# Fitting a nanobody to an Lrp/AsnC ligand-binding domain

A protein surface built largely from β-strands offers a binder hydrophobic side chains to cover and backbone groups to pair with, but any charges among them need water or a polar partner. That is the problem on this Lrp/AsnC ligand binding domain-containing protein from Candidatus Naiadarchaeales, where leucines, valine and tyrosines lie alongside glutamates and a lysine.

The target sequence: MISAYVLGKVEPNQEKKVVTGLKSIKGIKKAEITFGQYDFVAEVEAKDEIELKSILVDKVRLVSGIAATMTLIANNGRSA

The starting nanobody, a 122-residue VHH: QVQLQESGGGLVQPGGSLTLSCAASGYISGIVAIGWFRQAPGKENEGVAAIIITIGKITYADSVKGRFTISRDNAKDTVYLRMNSLKPEDTAIYYCASFVPTDDSDYAKIYWGQGTQVTVSS

This is the structural model for those sequences.
């Protein structure tokens, strides 16, 4: 099980539409509008890295109104 | 480019408290998120608490909500994890981790500390 946070920027006035679209994606645990350097955050759960990349590339990046994303993998890397 | 050094681990009785510290050095201005992970014997590494600096969001694992508090000092080079109401299940090596964007990936690079042992036992 892999957890990740996706931070994203959206096109003007697309915040609600983008967050609504994200919430409909299987694997998105939570999505919300944010303030600061990014406009939304989504919490993602996947069974493995292959599924995680599939969710990000095949689902999240296809949501209309997203301008850019940055992914923070929350529990990958240190396990031997 | 980021070095992290944890401290504050130790042995405590159930119900006790402990505060972990993580001192960051190097390219700390590039850190977009910083937090704590833990690994218990025979288990996968799991996220405990994090500060997503770029949006001002603090997150916690469900198992620690209401018991653990993450905070950051004014100089922004030290992150703390205050752990209250400790349980034997909290026994683990606790690692500090920082997330730094790279220009060759949509994924942030993770810099890890060396880990500090927390043992909750009577």
């Amino acid at each position: 099980m892999i957890s990740a946070y996706v931070l994203g920027k959206v096109e003007p006035n697309q915040e609600k539409k983008v967050v609504t679209g994200l919430k409909s994606i299987k694997g998105i645990k939570k999505a919300e509008i944010t303030f600061g350097q990014y406009d939304f955050v989504a919490e993602v759960e996947a069974k493995d890295e292959i599924e995680l990349k599939s969710i990000l590339v095949d689902k999240v990046r296809l949501v209309s109104g997203i301008a850019a994303t940055m992914t923070l993998i929350a529990n990958n890397g240190r396990s031997a | 480019q980021v070095q992290l050094q944890e401290s504050g681990g130790g042995l405590v009785q159930p119900g006790g408290s402990l505060t972990l510290s993580c001192a960051a050095s190097g390219y700390i201005s590039g850190i977009v998120a910083i937090g704590w992970f833990r690994q218990a014997p025979g288990k996968e590494n799991e996220g405990v608490a994090a500060i997503i600096i770029t949006i001002g969001k603090i997150t916690y694992a469900d198992s620690v909500k209401g018991r653990f508090t993450i905070s950051r000092d004014n100089a922004k080079d030290t992150v703390y994890l205050r752990m209250n109401s400790l349980k034997p299940e909290d026994t683990a090596i606790y690692y500090c981790a920082s997330f730094v964007p790279t220009d060759d990936s949509d994924y942030a690079k993770i810099y890890w500390g060396q880990g500090t042992q927390v043992t909750v036992s009577s």

Numbering runs sequentially along each chain and follows no antibody scheme. All structures and outcomes here are computed from models of the interface, not measured.

The nanobody's CDR2 loop meets the target around Tyr5, Leu7 and Tyr38, while CDR3 follows the target's Met70 to Ile73. Each candidate mutates the running best, initially the starting design.

## Phe99Thr and Tyr107Phe

With Phe99Thr and Tyr107Phe in CDR3, predicted affinity falls. Originally, Phe99 rests against the target's Leu72 and Ile73, and Tyr107 against its Leu56, Thr71 and Ile73. The candidate cannot be placed reliably on the target, and either the lost ring or the lost hydroxyl could be responsible.

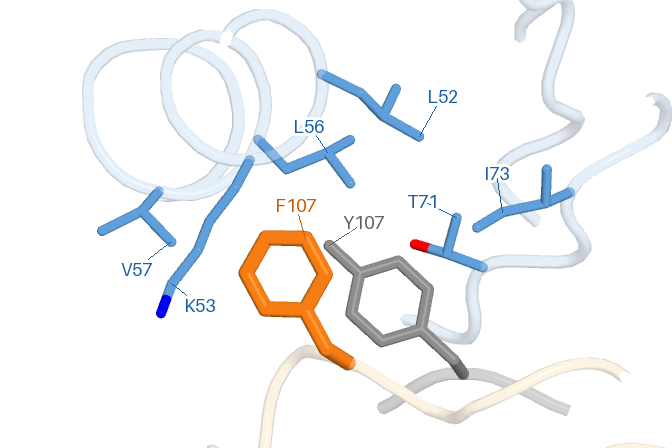
Tyr107Phe near the target's Leu56, Thr71 and Ile73, with the old side chain gray, the new one orange and target residues blue. In every panel, a dashed line is a polar contact in that particular model; only those that persist from model to model count as bonds in the text.

## Thr54Tyr

Thr54Tyr, in CDR2, is predicted to bind worse. The threonine touches the target's Gln37 and Tyr38 and makes a backbone hydrogen bond with Gln37. No dependable binding geometry emerges with tyrosine, perhaps because the ring crowds this close approach.

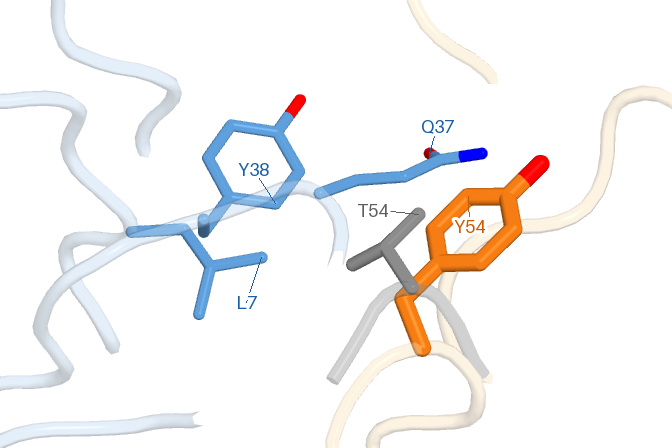
Thr54Tyr beside the target's Gln37 and Tyr38.

## Asp106Tyr and Tyr107Asp

Asp106Tyr and Tyr107Asp swap two CDR3 neighbours, and predicted affinity decreases. Asp106 normally forms a salt bridge with the target's Arg61 and pairs with the backbone of Thr71. The modelled arrangement is uncertain, but the swap plausibly costs that salt bridge and puts a charge beside the target's hydrophobic Ile73.

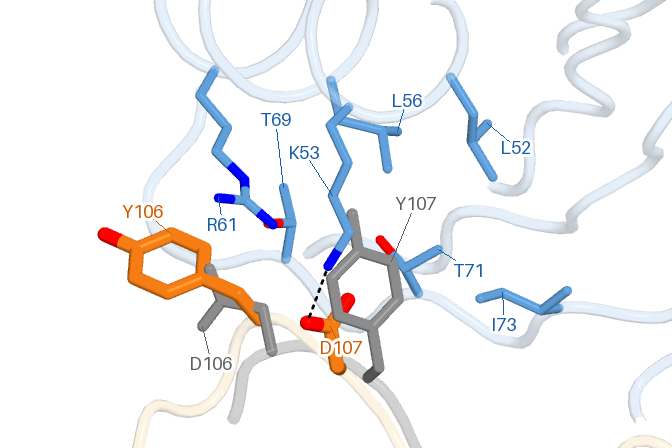
Asp106Tyr and Tyr107Asp near the target's Arg61, Thr71 and Ile73.

## Asp106Ala and Tyr107Thr

The combination of Asp106Ala and Tyr107Thr is predicted to bind worse, with no settled position on the target. Alanine cannot pair with the target's Arg61, and threonine offers its Leu56 and Ile73 less surface. Either loss could matter.

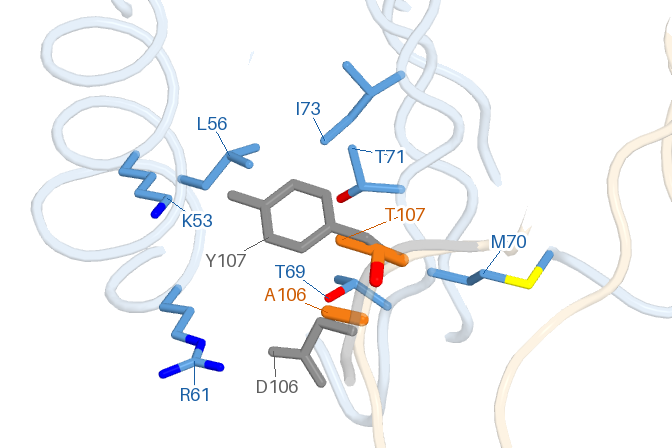
Asp106Ala and Tyr107Thr near the target's Leu56, Arg61 and Ile73.

## Ala108Leu

Predicted affinity falls with Ala108Leu. This CDR3 alanine hydrogen-bonds to the target's Thr71, backbone to backbone. The leucine version has no trustworthy modelled complex; its bulk may keep the backbones apart.

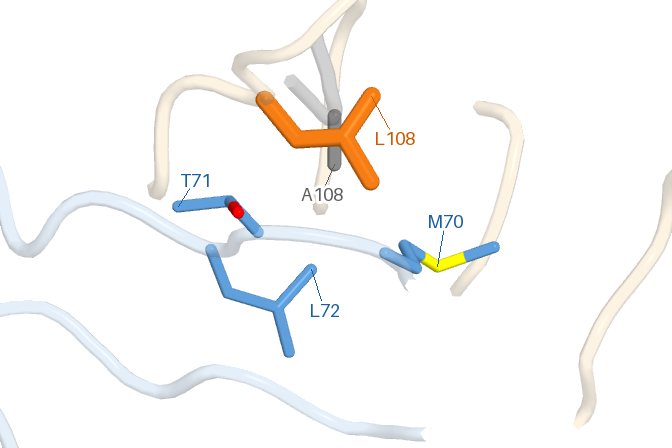
Ala108Leu alongside the target's Met70, Thr71 and Leu72.

## Thr59Leu

Thr59Leu, in CDR2, leaves predicted affinity about the same. Both side chains touch the target's Tyr5, while the binder's Ile52 loses contact with Tyr5 and its Trp112 with the target's Arg78. The extra hydrophobic surface brings no evident benefit, so the starting design stays.

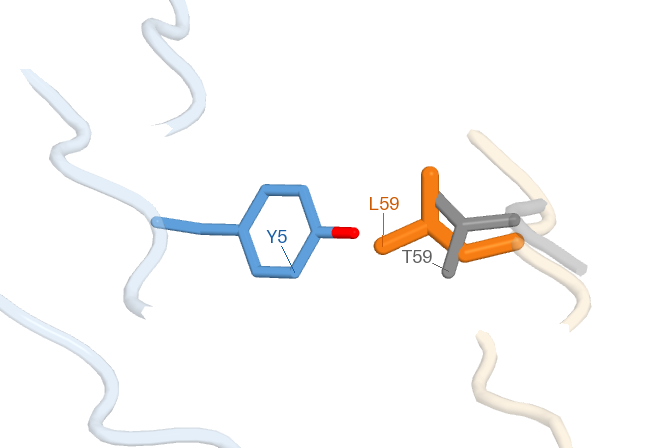
Thr59Leu next to the target's Tyr5.

## Ile52Ser

With Ile52Ser, the nanobody is predicted to bind worse. This CDR2 isoleucine covers the target's Tyr5 and Leu7, a nonpolar patch that small, polar serine would probably leave underfilled. The candidate's own placement is unclear.

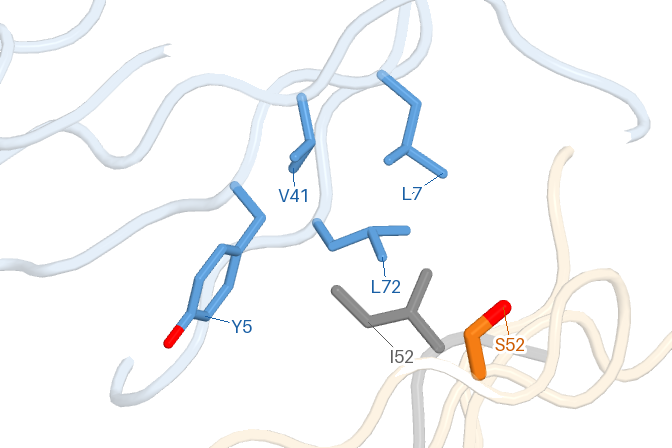
Ile52Ser, laid onto the earlier design's pose, near the target's Tyr5 and Leu7.

## Lys57Tyr and Thr102Ile

Lys57Tyr in CDR2 and Thr102Ile in CDR3 are introduced together, and predicted affinity rises. Lys57's salt bridge with the target's Glu32 gives way to a tyrosine that leans on Val41 and hydrogen-bonds to Glu43. The binder's Thr59 also gains a hydrogen bond to Glu43, though its Tyr107 leaves the target's Leu56.

Position 102 makes no consistent target contact before or after, so the tyrosine is the likelier contributor, although the pair cannot prove it. Both mutations enter the running best.

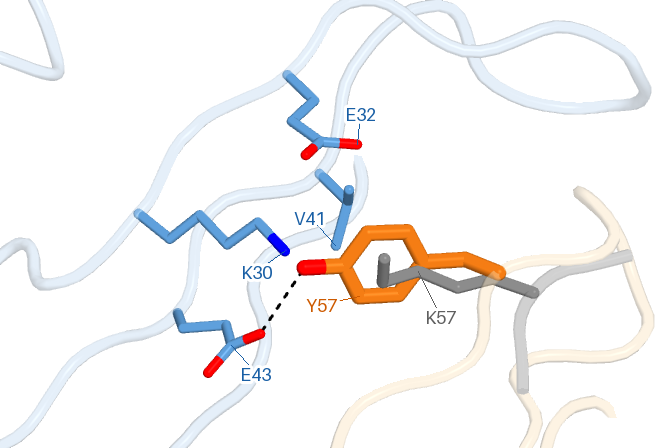
Lys57Tyr among the target's Glu32, Val41 and Glu43.

## Ile55His

Predicted affinity falls sharply with Ile55His, in CDR2. The isoleucine nestles among the target's Thr34, Tyr38 and Val41. Histidine yields no convincing complex, suggesting that a flat, polar ring suits this niche poorly.

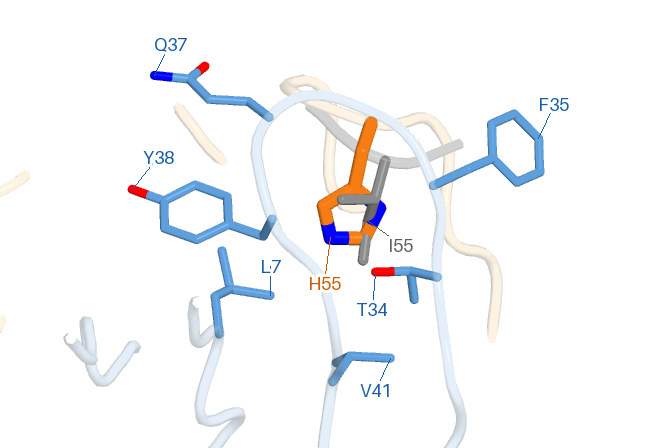
Ile55His near the target's Thr34, Tyr38 and Val41.

## Ile52Val and Tyr57Ile

Ile52Val with Tyr57Ile is predicted to bind much worse, and its orientation is unresolved. Valine has less reach toward the target's Tyr5 and Leu7, while isoleucine cannot hydrogen-bond to its Glu43. Their separate costs are unknown.

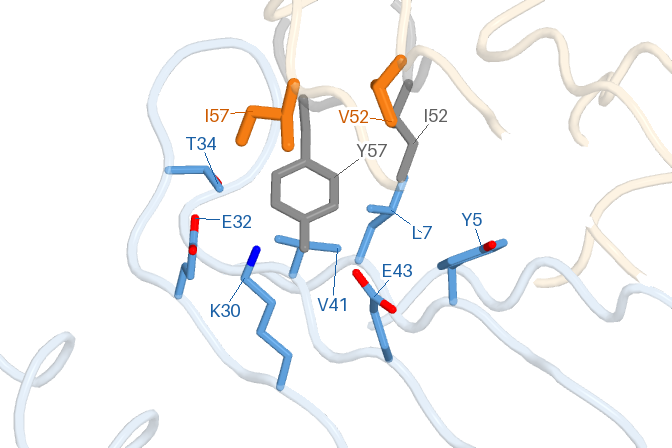
Ile52Val and Tyr57Ile, laid onto the earlier design's pose, near the target's Tyr5, Leu7 and Glu43.

## Phe99Asn

Phe99Asn brings a large decrease in predicted affinity. In the running best, the phenylalanine lies against the target's Leu72. No reliable fit emerges for asparagine, whose polar amide is probably a poor substitute beside a leucine.

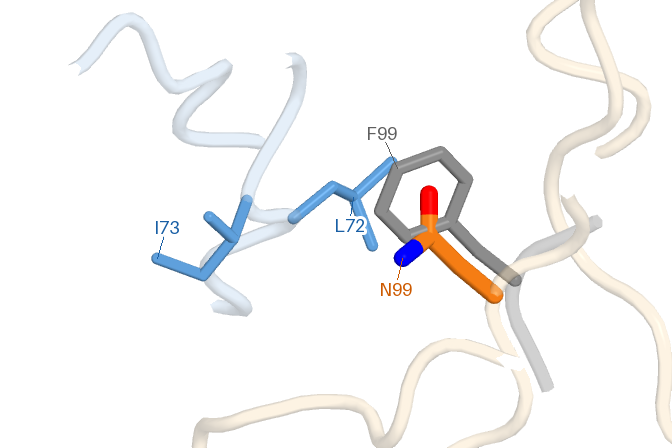
Phe99Asn beside the target's Leu72 and Ile73.

## Thr54Ser and Ile55Arg

With Thr54Ser and Ile55Arg, predicted affinity falls steeply and the binding geometry becomes uncertain. Serine removes a methyl group near the target's Gln37 and Tyr38, while arginine brings a long, charged chain toward its Tyr38 and Val41. The histidine result makes position 55 a suspect, without clearing the serine.

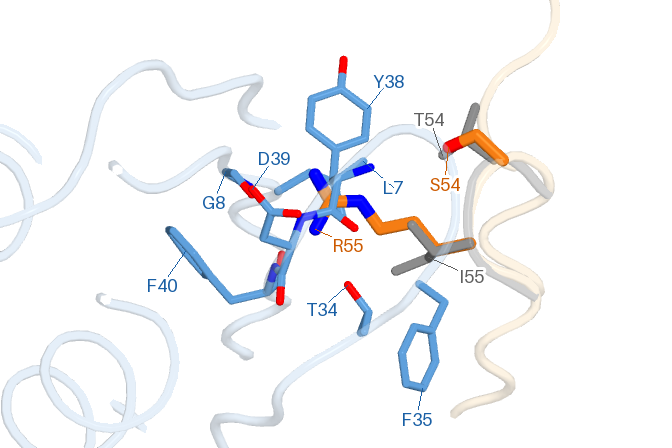
Thr54Ser and Ile55Arg, laid onto the earlier design's pose, near the target's Thr34, Phe35 and Tyr38.

## Tyr57Ser

The Tyr57Ser candidate is predicted to bind far worse, with no clear placement. Serine keeps a hydroxyl but is presumably too short to cover the target's Val41 and reach its Glu43 as tyrosine does.

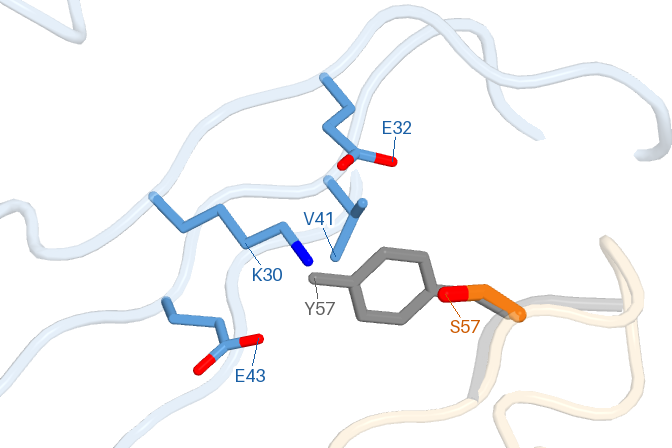
Tyr57Ser, laid onto the earlier design's pose, near the target's Val41 and Glu43.

## Tyr57Leu and Phe99Leu

Predicted affinity decreases greatly with Tyr57Leu and Phe99Leu. The rings that met the target's Val41 and Leu72 are gone, as is the hydroxyl that bonded to its Glu43. No dependable complex results, hinting that hydrophobicity alone is insufficient at one or both positions.

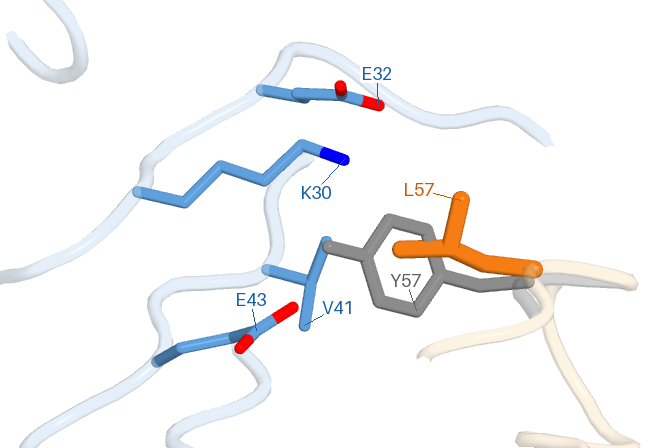
Tyr57Leu, laid onto the earlier design's pose, near the target's Val41 and Glu43.

## Val32Leu

Val32Leu, in CDR1, increases predicted affinity. Valine touches the target's Leu72, whereas the longer leucine meets Met70, plausibly a better hydrophobic fit. The binder's Ala108 picks up Leu72, while its Pro101 lets go of Met70 and its Thr54 of the target's Tyr38. Leu32 joins the running best.

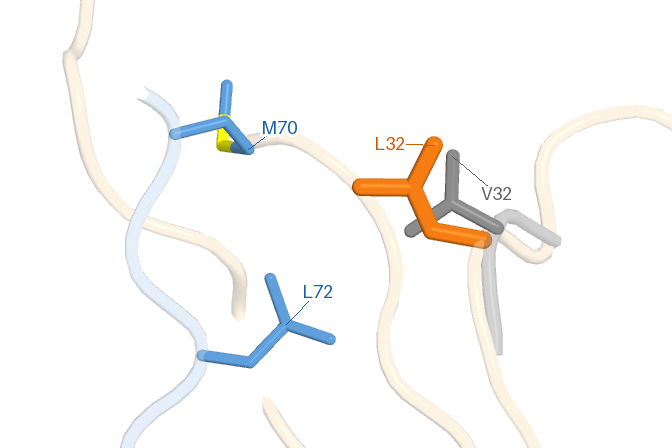
Val32Leu beside the target's Met70 and Leu72.

## Leu32Pro

With Leu32Pro, predicted affinity falls a long way. The contact shifts from the target's Met70 back to Leu72, and the binder's Thr54 regains Tyr38. These contacts resemble valine's and hardly explain so large a loss; proline's constrained backbone may also strain CDR1.

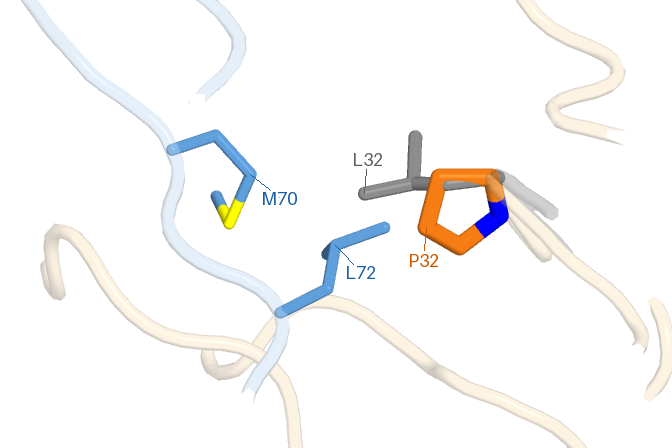
Leu32Pro beside the target's Met70 and Leu72.

## Tyr57Phe

Tyr57Phe is predicted to bind worse. The ring still meets the target's Val41 and now touches its Lys30, but the hydrogen bond to Glu43 disappears. Since only the hydroxyl is removed, that bond probably contributes. Together with the serine result, this suggests that both ring and hydroxyl matter.

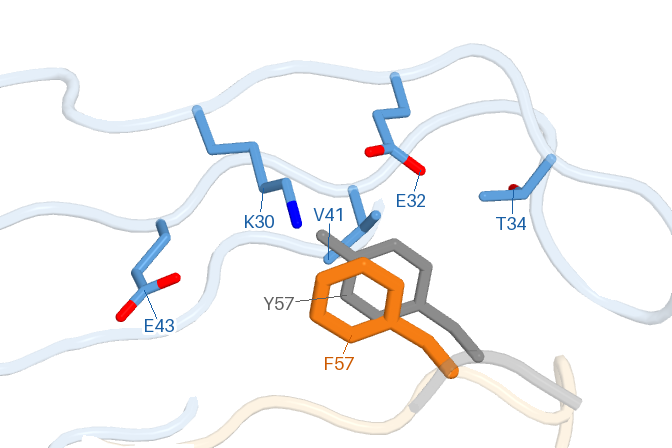
Tyr57Phe among the target's Lys30, Val41 and Glu43.

## Thr54Asn and Thr59Leu

Combining Thr54Asn and Thr59Leu makes predicted affinity fall markedly. Asn54 stays against the target's Gln37 and hydrogen-bonds to it, while Leu59 keeps Tyr5 but loses threonine's hydrogen bond to Glu43. The binder's Ile52 and Ile55 lose the target's Tyr5 and Val41 respectively, though its Leu32 gains Leu7 and its Pro101 regains Met70.

Thr59Leu was neutral earlier, when Thr59 had no bond to Glu43. It may cost more now, but the asparagine could also be responsible.

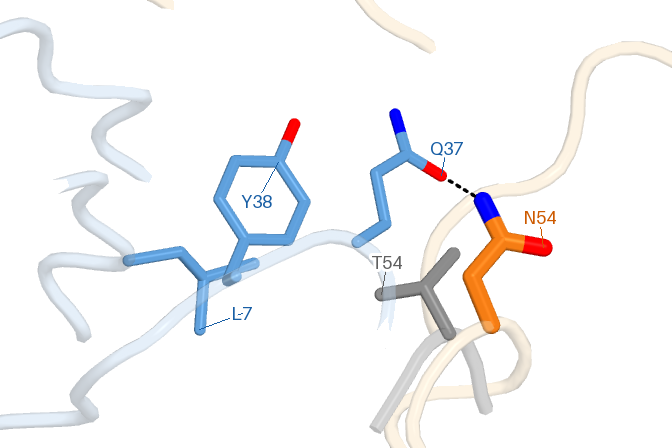
Thr54Asn near the target's Gln37 and Tyr38.

## Ile55Val and Phe99Trp

With Ile55Val and Phe99Trp, predicted affinity rises. Val55 keeps the target's Thr34 and Tyr38, trading Val41 for Phe35 and Gly36, and the binder's Thr54 returns to Tyr38. Trp99 retains phenylalanine's contacts with the target's Leu72 and Ala74, extends to Tyr5 and Ile73, and hydrogen-bonds to Ile73's backbone.

Tryptophan's broad ring and NH donor seem well suited to this spot, but neither mutation is tested alone, so the credit cannot be divided. Both are kept.

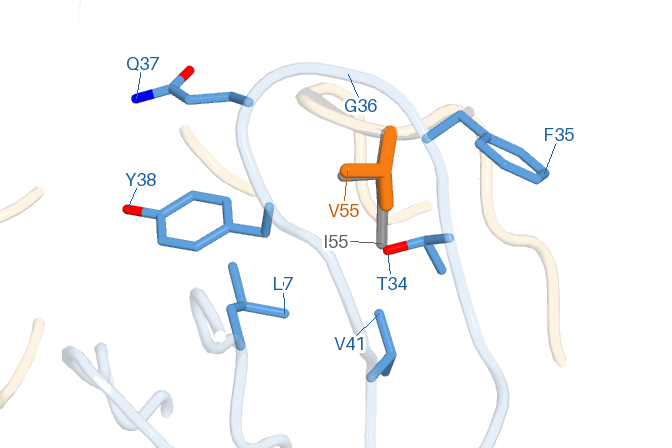
Ile55Val among the target's Thr34, Phe35, Gly36 and Tyr38.

## The resulting design

The best design overall carries Val32Leu, Ile55Val, Lys57Tyr, Phe99Trp and Thr102Ile. It is predicted to bind far better than the start, with a confidently modelled interface.

Its sequence: QVQLQESGGGLVQPGGSLTLSCAASGYISGILAIGWFRQAPGKENEGVAAIIITVGYITYADSVKGRFTISRDNAKDTVYLRMNSLKPEDTAIYYCASWVPIDDSDYAKIYWGQGTQVTVSS

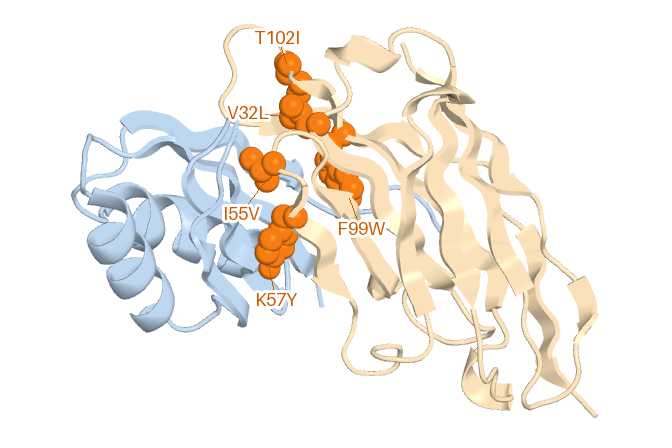
The final complex, with the target pale blue, the binder pale orange and side chains that differ from the start as orange spheres.

## What this target wants

The predictions favor hydrophobic cover with precisely placed hydrogen bonds. In CDR2, that means isoleucine at 52 over the target's Tyr5 and Leu7, compact threonine at 54, and a branched nonpolar side chain at 55 beside the target's Tyr38. Tyrosine at 57 covers the target's Val41 and shares its Glu43 with the binder's Thr59.

Along the target's Met70 to Ala74, the models favor leucine at binder position 32 and a large aromatic at 99, with tryptophan in the best combination. Asp106 and small Ala108 pair with the backbone of the target's Thr71, flanking Tyr107; positions 106 and 107 are only ever changed alongside another mutation, so their individual needs are less certain.

The predictions argue against small polar residues at binder positions 52, 57 and 99, histidine and probably arginine at 55, bulk at 54 or 108, proline at 32, and losing the hydroxyl at 57.